# Reading a nanobody interface on a cupin domain

The starting design is a nanobody modelled against a cupin type-2 domain-containing protein from an Acidobacteriota bacterium.

Target sequence: MTPQEIRASALDSNQIGSSGLPGVHTKVVFGDPSRPNFYTILLFVSPHTTIQAHSHRDDRIATVVSGEWHFGYGDHFDAKSLKTLPPGSVYSEPGGIGHNHFARTDAEAVIVEISGYGPTDTHYFDARNDPKSRESK

Starting nanobody: QVQLQESGGGLVQAGGSLRLSCAASGSNFRLIPAGWYRQAPGKLRELVAAISLHGVPFYADSVKGRFTISRDNAKNTVYLQMNSLKAEDTAVYYCNAVILRGDDVSRYWGQGTQVTVSS

The predicted pose of the binder on its target:
Amino acid sequence: MTPQEIRASALDSNQIGSSGLPGVHTKVVFGDPSRPNFYTILLFVSPHTTIQAHSHRDDRIATVVSGEWHFGYGDHFDAKSLKTLPPGSVYSEPGGIGHNHFARTDAEAVIVEISGYGPTDTHYFDARNDPKSRESK
Amino acid sequence: QVQLQESGGGLVQAGGSLRLSCAASGSNFRLIPAGWYRQAPGKLRELVAAISLHGVPFYADSVKGRFTISRDNAKNTVYLQMNSLKAEDTAVYYCNAVILRGDDVSRYWGQGTQVTVSS
Repeated sequence: MTPQEIRASALDSNQIGSSGLPGVHTKVVFGDPSRPNFYTILLFVSPHTTIQAHSHRDDRIATVVSGEWHFGYGDHFDAKSLKTLPPGSVYSEPGGIGHNHFARTDAEAVIVEISGYGPTDTHYFDARNDPKSRESK
Repeated sequence: QVQLQESGGGLVQAGGSLRLSCAASGSNFRLIPAGWYRQAPGKLRELVAAISLHGVPFYADSVKGRFTISRDNAKNTVYLQMNSLKAEDTAVYYCNAVILRGDDVSRYWGQGTQVTVSS
């Protein structure tokens, strides 16, 4: 590889701490979200994606990089409580079971930068909304 | 194309200070998270500090309290203020950033800048 090829590379794909939905992809920017240290991931969300209420083990801080992110706190998805967050918006995801949040994209794809101190995970408030529910007991 | 250029390295006595800069240049890009890694001879490259798009900093335990990361988004530049330098801080320091161009997101590395701390 040339020095320039070494200087530009694709980000590592990741599913730890993501919603697990087909329209949601994450990539690791800094650190390792599976380990007890700080990490940064980018969340890529396709248009017309609904993410049901879920929580993460760790406290996370998020920044909307592009697109309009529709975000809310609560145990159940509620379209009326969604707040539209344009690029540049900053919000927190308090950690722990019981600190649930949900989101939606409309016509635009959205990129969100998320940082926390690992290990992180994803826990759906209603287990029936977990994309992995049929893969584990 | 986007290029990252580090500056500010050099030789300094223990207890001294240096300020590293990393300037991103190119067209039609946004600098998203950015950070500094370092690598001493015979050691693995380690993350030193990182900063989010909106200025939230993160530090490795070995530098916490001595190093400060900051960014100037108008200049597409990230800074690492290194105070109370120790011999163990001797390394090549690499700027690393994630760059958004349209829908493409890529990681970029600078060429590195040497920091040498003498006793």

Residues are numbered sequentially along each chain, without an antibody numbering scheme. The nanobody lies across the target's strands, with CDR1 against target Val29, Phe30 and Val65, and CDR2 reaching from target Phe38 to Thr63 and Glu113. CDR3 runs beside the target's N-terminal stretch, while framework residues help cover target Phe30.

All structures and binding changes here are a computational model's predictions, not measurements. Each trial mutates the incumbent, the best nanobody so far, and is compared with it.

## Trial 1

What happens when P33N in CDR1 is paired with L53R in CDR2?

The pair is predicted to impair binding greatly, and the starting design stays. In that design, Pro33 rests on target Val29, Phe30, Thr40 and Glu113, while Leu53 touches target Thr63 and hydrogen-bonds through its backbone to target Glu113. The variant has no reliable pose, so a cost from making these positions polar is only an inference.

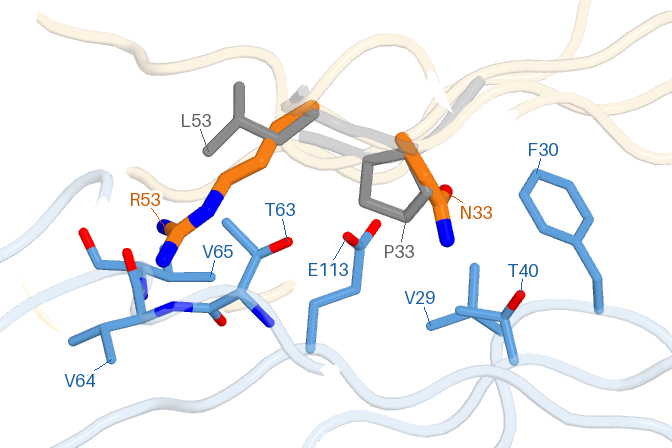
P33N and L53R are overlaid on the earlier pose near target Val29, Phe30, Thr63 and Glu113, with old side chains gray, new ones orange and target residues blue. In every panel, a dashed line is a polar contact in that particular model; the text follows the consensus of the predictions, so the two can differ.

## Trial 2

How does the nanobody fare with R30N, V98T and R107L?

Predicted binding is severely impaired, and all three are dropped. Arg30 normally hydrogen-bonds to the backbone of target Val65. Val98 and Arg107 both lie against target Leu11 and Val29, and Arg107 also bonds to the backbone of target Ser9, Val28 and Val29. Leucine cannot make side-chain hydrogen bonds, but with no dependable pose the blame cannot be assigned.

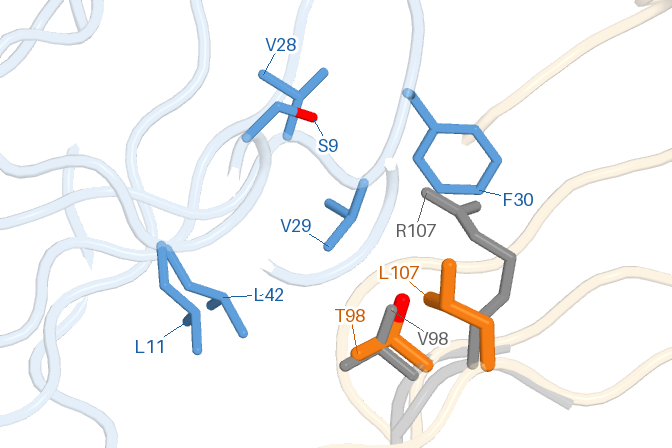
R107L and V98T are shown with target Ser9, Leu11, Val28 and Val29.

## Trial 3

What does S106Y do in CDR3?

It is predicted to improve binding and joins the incumbent. Serine only grazes target Ser9, whereas tyrosine lies against both Ser9 and Ala10. The ring probably covers surface that the short side chain cannot reach.

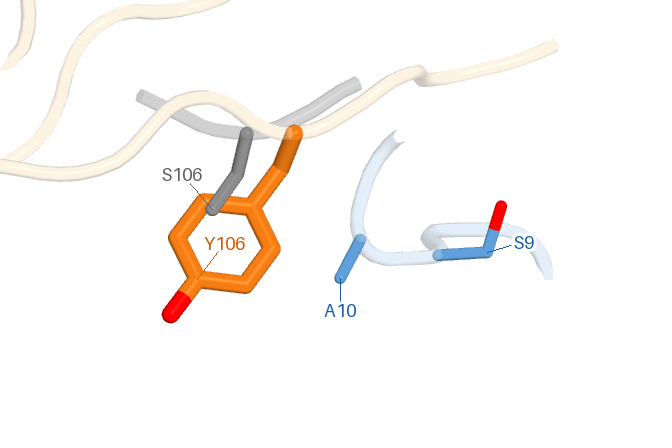
S106Y is shown beside target Ser9 and Ala10.

## Trial 4

What follows from Y108T, further along CDR3?

The model predicts impaired binding, so Tyr108 stays. Its contact with target Ala8 disappears, threonine finds no lasting partner, and the nanobody shifts. The larger ring may help brace this end of the loop.

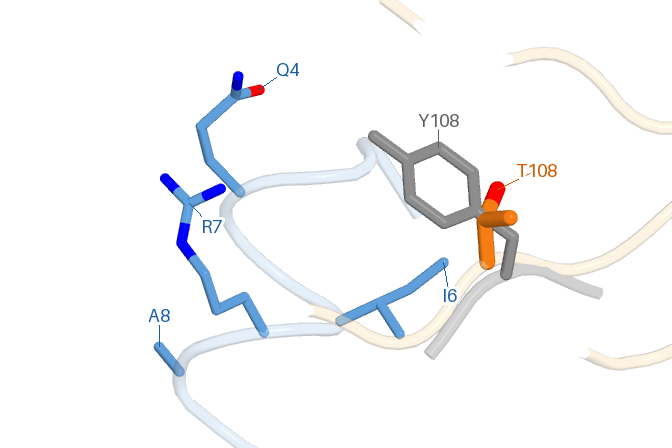
Y108T is shown with target Gln4, Ile6, Arg7 and Ala8.

## Trial 5

What is the effect of F58I in CDR2?

This mutation is expected to impair binding and is discarded. Phenylalanine spans target Phe38 and Ser115, but isoleucine reaches only Phe38. Both are hydrophobic, so reach or shape is the likelier difference.

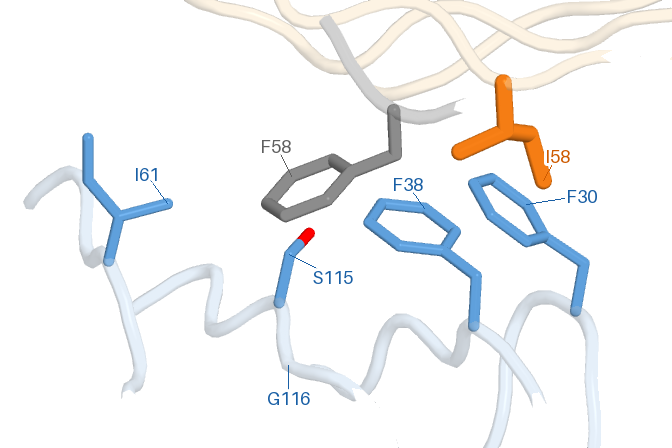
F58I is shown near target Phe38 and Ser115.

## Trial 6

What if F58I comes with V56L and Y108E?

Together they are predicted to impair binding heavily, and none is kept. The mutations alter residues that meet target Phe38 and Ser115 (Phe58), Ile61 (Val56) and Ala8 (Tyr108). No trustworthy pose emerges. F58I is already unfavorable alone, but the shares of the other two are unknown.

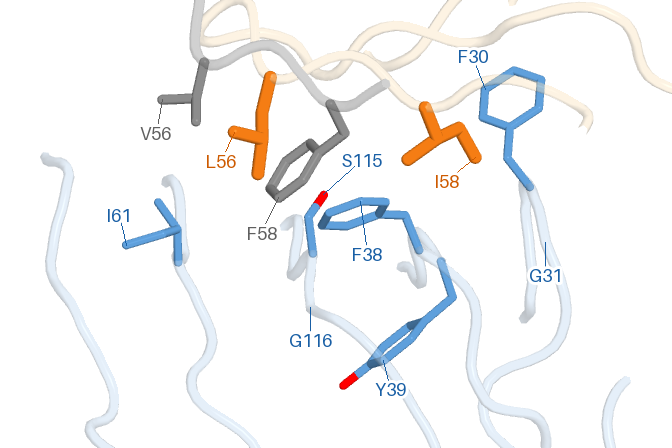
F58I and V56L are shown with target Phe38, Ile61 and Ser115.

## Trial 7

How does V56M in CDR2 affect the complex?

Binding is predicted to improve, and Met56 is carried forward. Valine and methionine both rest on target Ile61, so no new partner explains the gain. The longer, more flexible chain may simply fit this hydrophobic surface better.

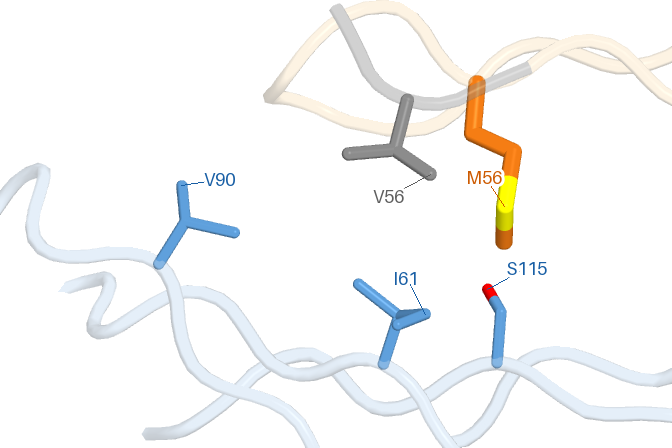
V56M is shown with target Ile61, Val90 and Ser115.

## Trial 8

What do I99V and R107D do together in CDR3?

They are predicted to impair binding, leaving the incumbent unchanged. Position 99 makes no stable target contact either way. Asp107 forms a salt bridge with target Lys27 but gives up arginine's hydrogen bonds and its packing against target Leu11 and Val29. The pose moves, and nanobody Phe58 loses target Tyr117. The new ion pair apparently cannot offset these losses.

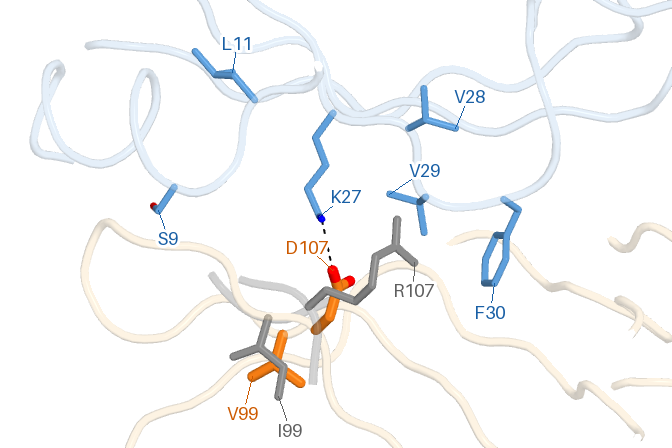
R107D and I99V are shown with target Ser9, Leu11, Lys27 and Val29.

## Trial 9

How does R107D fare alongside F58M and V98A?

Impaired binding is the prediction, and the set is rejected. Asp107 loses arginine's contacts and merely brushes target Ile6. Met58 keeps target Phe38 and Ser115 but not Tyr117, while Ala98 still meets target Val29. Position 107 changes most, though this trial does not isolate it.

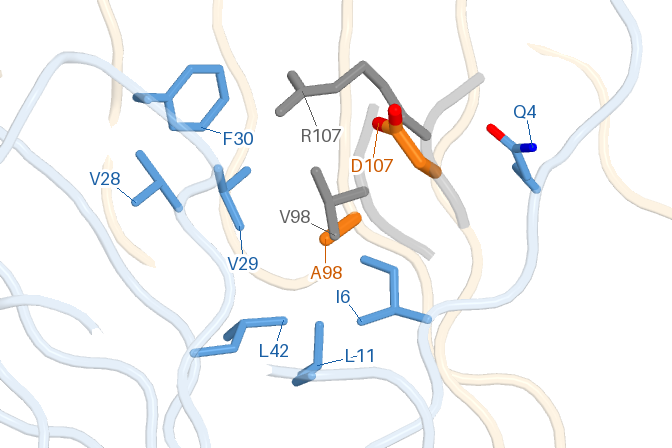
R107D and V98A are shown with target Ile6, Leu11 and Val29.

## Trial 10

What comes of combining H54S in CDR2 with V98A in CDR3?

The combination is predicted to improve binding, and both enter the incumbent. Ser54 preserves histidine's hydrogen bond to target Thr63 while giving up contact with target Ile61 and Val90. Ala98 keeps target Val29, and nanobody Ile32 gains target Glu113. Smaller side chains may let the surfaces settle together, but neither mutation can be credited alone.

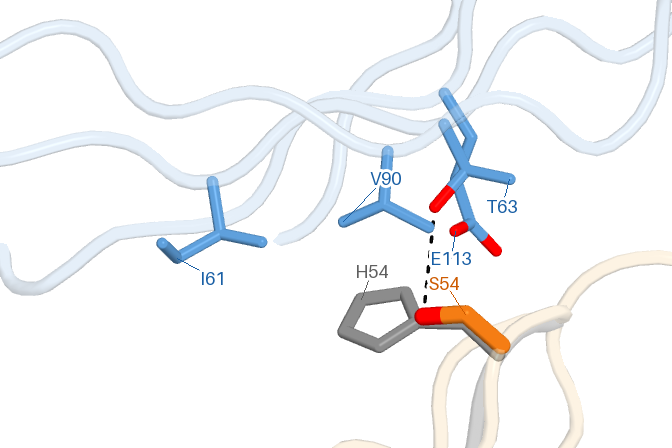
H54S is shown with target Ile61, Thr63, Val90 and Glu113.

## Trial 11

What happens with P33W and G35F in CDR1, plus M56I?

The model expects these to impair binding sharply, so none is retained. Pro33 already sits against target Val29, Phe30, Thr40 and Glu113, Gly35 just skims Phe30, and Met56 meets target Ile61. Two large rings could crowd the Phe30 patch, although the variant yields no credible pose to confirm this.

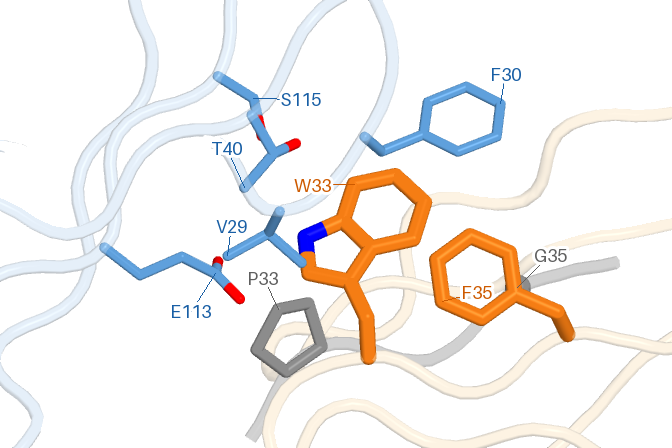
P33W and G35F are shown near target Val29, Phe30, Thr40 and Glu113.

## Trial 12

What does F58M do by itself?

Predicted binding is essentially unchanged, and the incumbent keeps Phe58. Methionine reaches both target Phe38 and Ser115, as phenylalanine does. Set beside the isoleucine of trial 5, this suggests that reach matters more here than an aromatic ring.

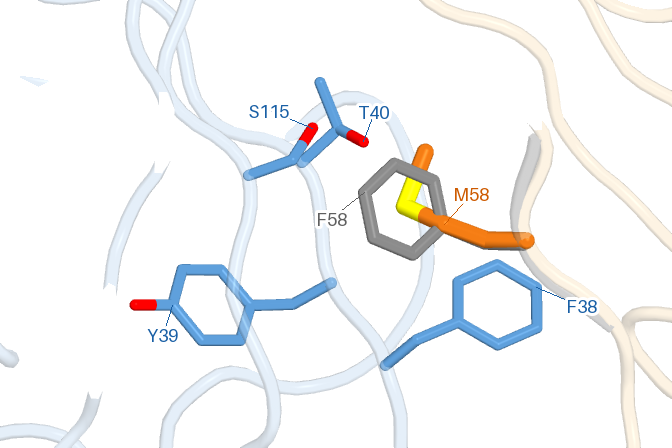
F58M is shown with target Phe38, Thr40 and Ser115.

## Trial 13

How do R30I, L53F and Y106D, one in each CDR, work out?

They are predicted to impair binding substantially and are set aside. Ile30 loses arginine's bond to target Val65. Phe53 retains target Thr63 and the backbone bond to target Glu113 but also loses Val65, and Asp106 gives up a faint contact with target Ser9. In the shifted pose, CDR3 gains target Lys27 and Ile111 but loses Leu11 and Phe30 contacts and the backbone bond to Ser9. No single cause stands out.

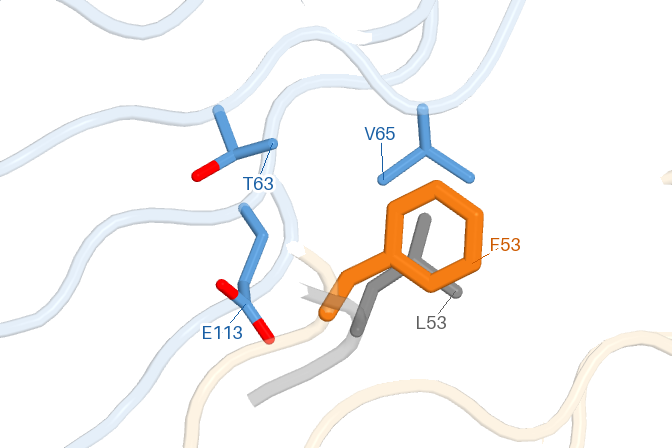
L53F is shown with target Thr63, Val65 and Glu113.

## Trial 14

What results from L53R, Y59W and A98Q?

Binding is expected to be strongly impaired, and the incumbent stands. Leu53 ordinarily lies on target Thr63 and Val65, Tyr59 grazes target Phe38, and Ala98 meets target Val29. Larger replacements might crowd these sites, but the variant cannot be placed with confidence. L53R also features in trial 1, making it a suspect without isolating it.

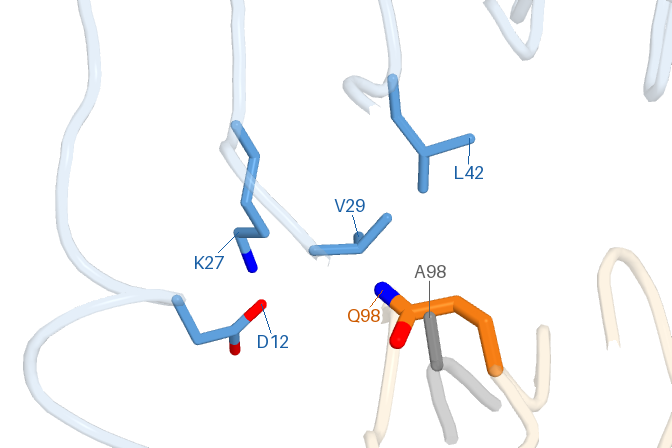
A98Q is shown with target Lys27, Val29 and Leu42.

## Trial 15

What is the effect of R107D alone?

On this incumbent it is predicted to impair binding, so Arg107 stays. Aspartate holds no consistent target contact, forfeiting arginine's packing and its bonds to target Ser9, Val28 and Val29. As the pose shifts, nanobody Ser54 loses target Thr63, Phe58 loses target Ser115, and Val105 loses target Leu11. Arginine appears to anchor this particular arrangement.

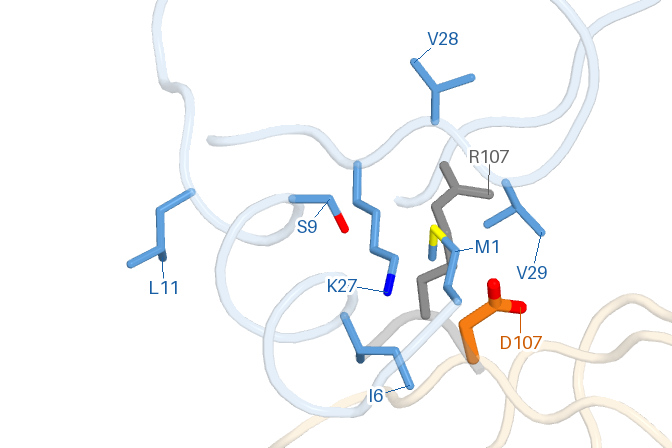
R107D is shown with target Ser9, Leu11, Val28 and Val29.

## Trial 16

What happens when R107D is joined by R30I and P33V?

The trio is predicted to improve binding and becomes part of the incumbent. Ile30 replaces a hydrogen bond with packing on target Val65. Val33 keeps target Val29, Phe30 and Thr40 and trades Glu113 for Phe38. Asp107 leaves arginine's partners and rests on target Ile6.

The nanobody resettles. Its Ile32 swaps target Glu113 for Leu42, Leu53 packs against Glu113, and Ser54 reaches target Val90, while its framework loses some contact with target Phe30 and Phe38. Since R107D alone is unfavorable, the more hydrophobic CDR1 probably supports a pose that no longer needs arginine. The two CDR1 mutations cannot be separated.

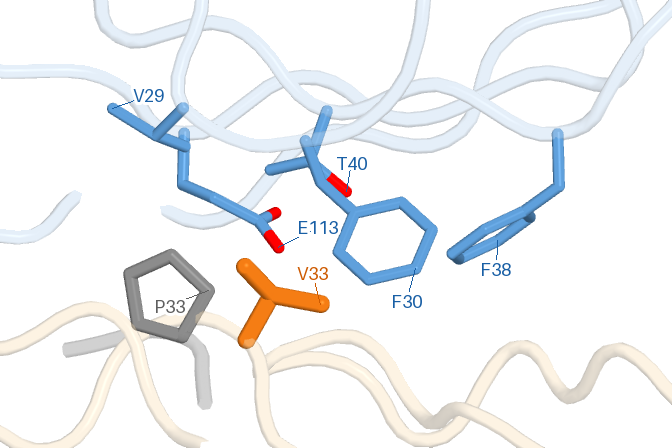
P33V is shown with target Val29, Phe30, Phe38 and Thr40.

## Trial 17

How does the nanobody respond to L53D and Y106N?

The prediction is greatly impaired binding, and both are discarded. Asp53 keeps the backbone bond to target Glu113 but loses leucine's packing and brings a negative charge near that glutamate, where repulsion is plausible. Asn106 loses tyrosine's light touch on target Gln4 and Ile6. The pose shifts, and despite new contacts with target Lys27, Leu42 and Glu113, nanobody Met56 and Pro57 let go of target Tyr117, and Asp103 loses its backbone bond to Lys27.

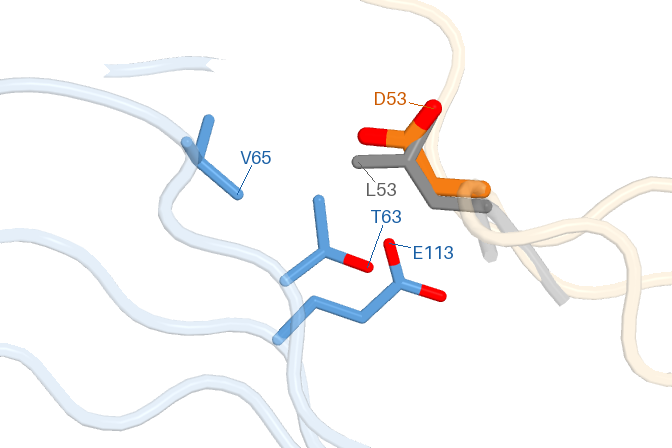
L53D is shown with target Thr63, Val65 and Glu113.

## Trial 18

What do P57L in CDR2 and D104T in CDR3 change?

They are predicted to leave binding about the same and are not adopted. Leu57 keeps proline's hydrogen bond to target Tyr117, which uses the nanobody's backbone. Thr104 meets target Glu5, whereas aspartate only skims target Lys27. Nanobody Ser54 trades target Val90 for Ile61 and Glu113, while Ile30 loses target Val65 and Val33 loses target Val29. These changes seem to cancel.

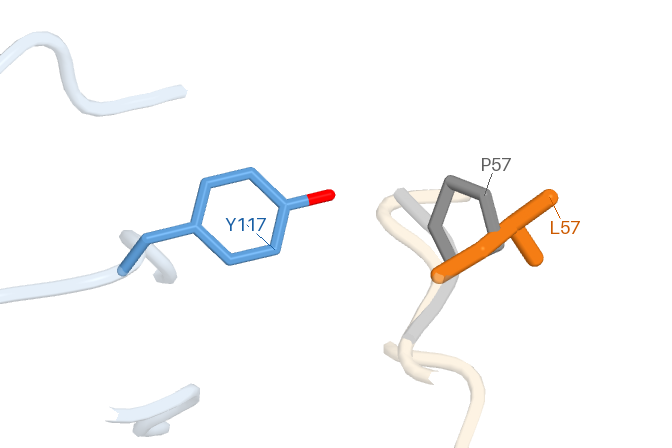
P57L is shown beside target Tyr117.

## The resulting design

The best design is the incumbent from trial 16, carrying R30I, P33V, H54S, V56M, V98A, S106Y and R107D. Its modelled interface is confident, and it is predicted to bind far better than the start.

Final nanobody: QVQLQESGGGLVQAGGSLRLSCAASGSNFILIVAGWYRQAPGKLRELVAAISLSGMPFYADSVKGRFTISRDNAKNTVYLQMNSLKAEDTAVYYCNAAILRGDDVYDYWGQGTQVTVSS

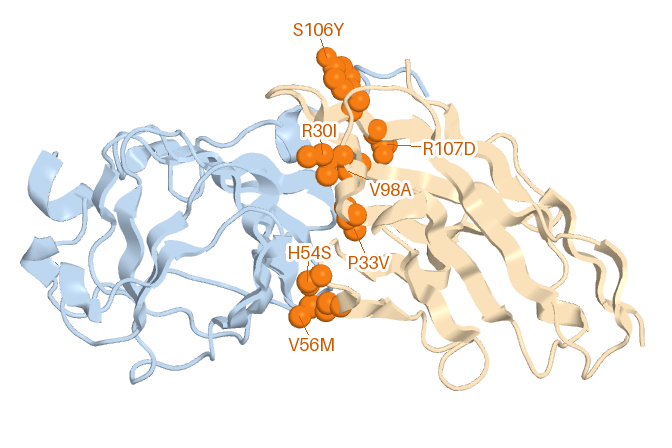
The whole final complex is shown with the target pale blue, the nanobody pale orange and side chains that differ from the start as orange spheres.

## What this target wants

The predictions favor hydrophobic coverage of the target's strands. Compact nanobody side chains, Val33, Ala50 and Ala98, suit the patch formed by target Val29, Phe30, Phe38 and Thr40, with Leu47 also on Phe30. Nanobody Ile30 and Ile32 cover target Val65, and Leu100 covers target Phe44 and Ile111.

In CDR2, the model favors leucine at 53 against target Thr63 and Glu113, a small serine at 54, and methionine at 56, which finally stretches across target Phe38, Ile61 and Ser115 to Tyr117. Position 58 suits phenylalanine or methionine. Backbone hydrogen bonds from nanobody positions 53, 57 and 103 to target Glu113, Tyr117 and Lys27 complete the fit.

Near the target's N-terminus, preferences depend on the pose. Tyrosines at nanobody 106 and 108 are favored in the early arrangement, though Tyr106 later makes little contact. Position 107 prefers arginine to aspartate except alongside Ile30 and Val33.

The predictions argue against isoleucine at 58 and threonine at 108. Less firmly, because these appear only in combinations, they discourage charged or aromatic residues at 53, asparagine at 33, and large rings at 33 and 35.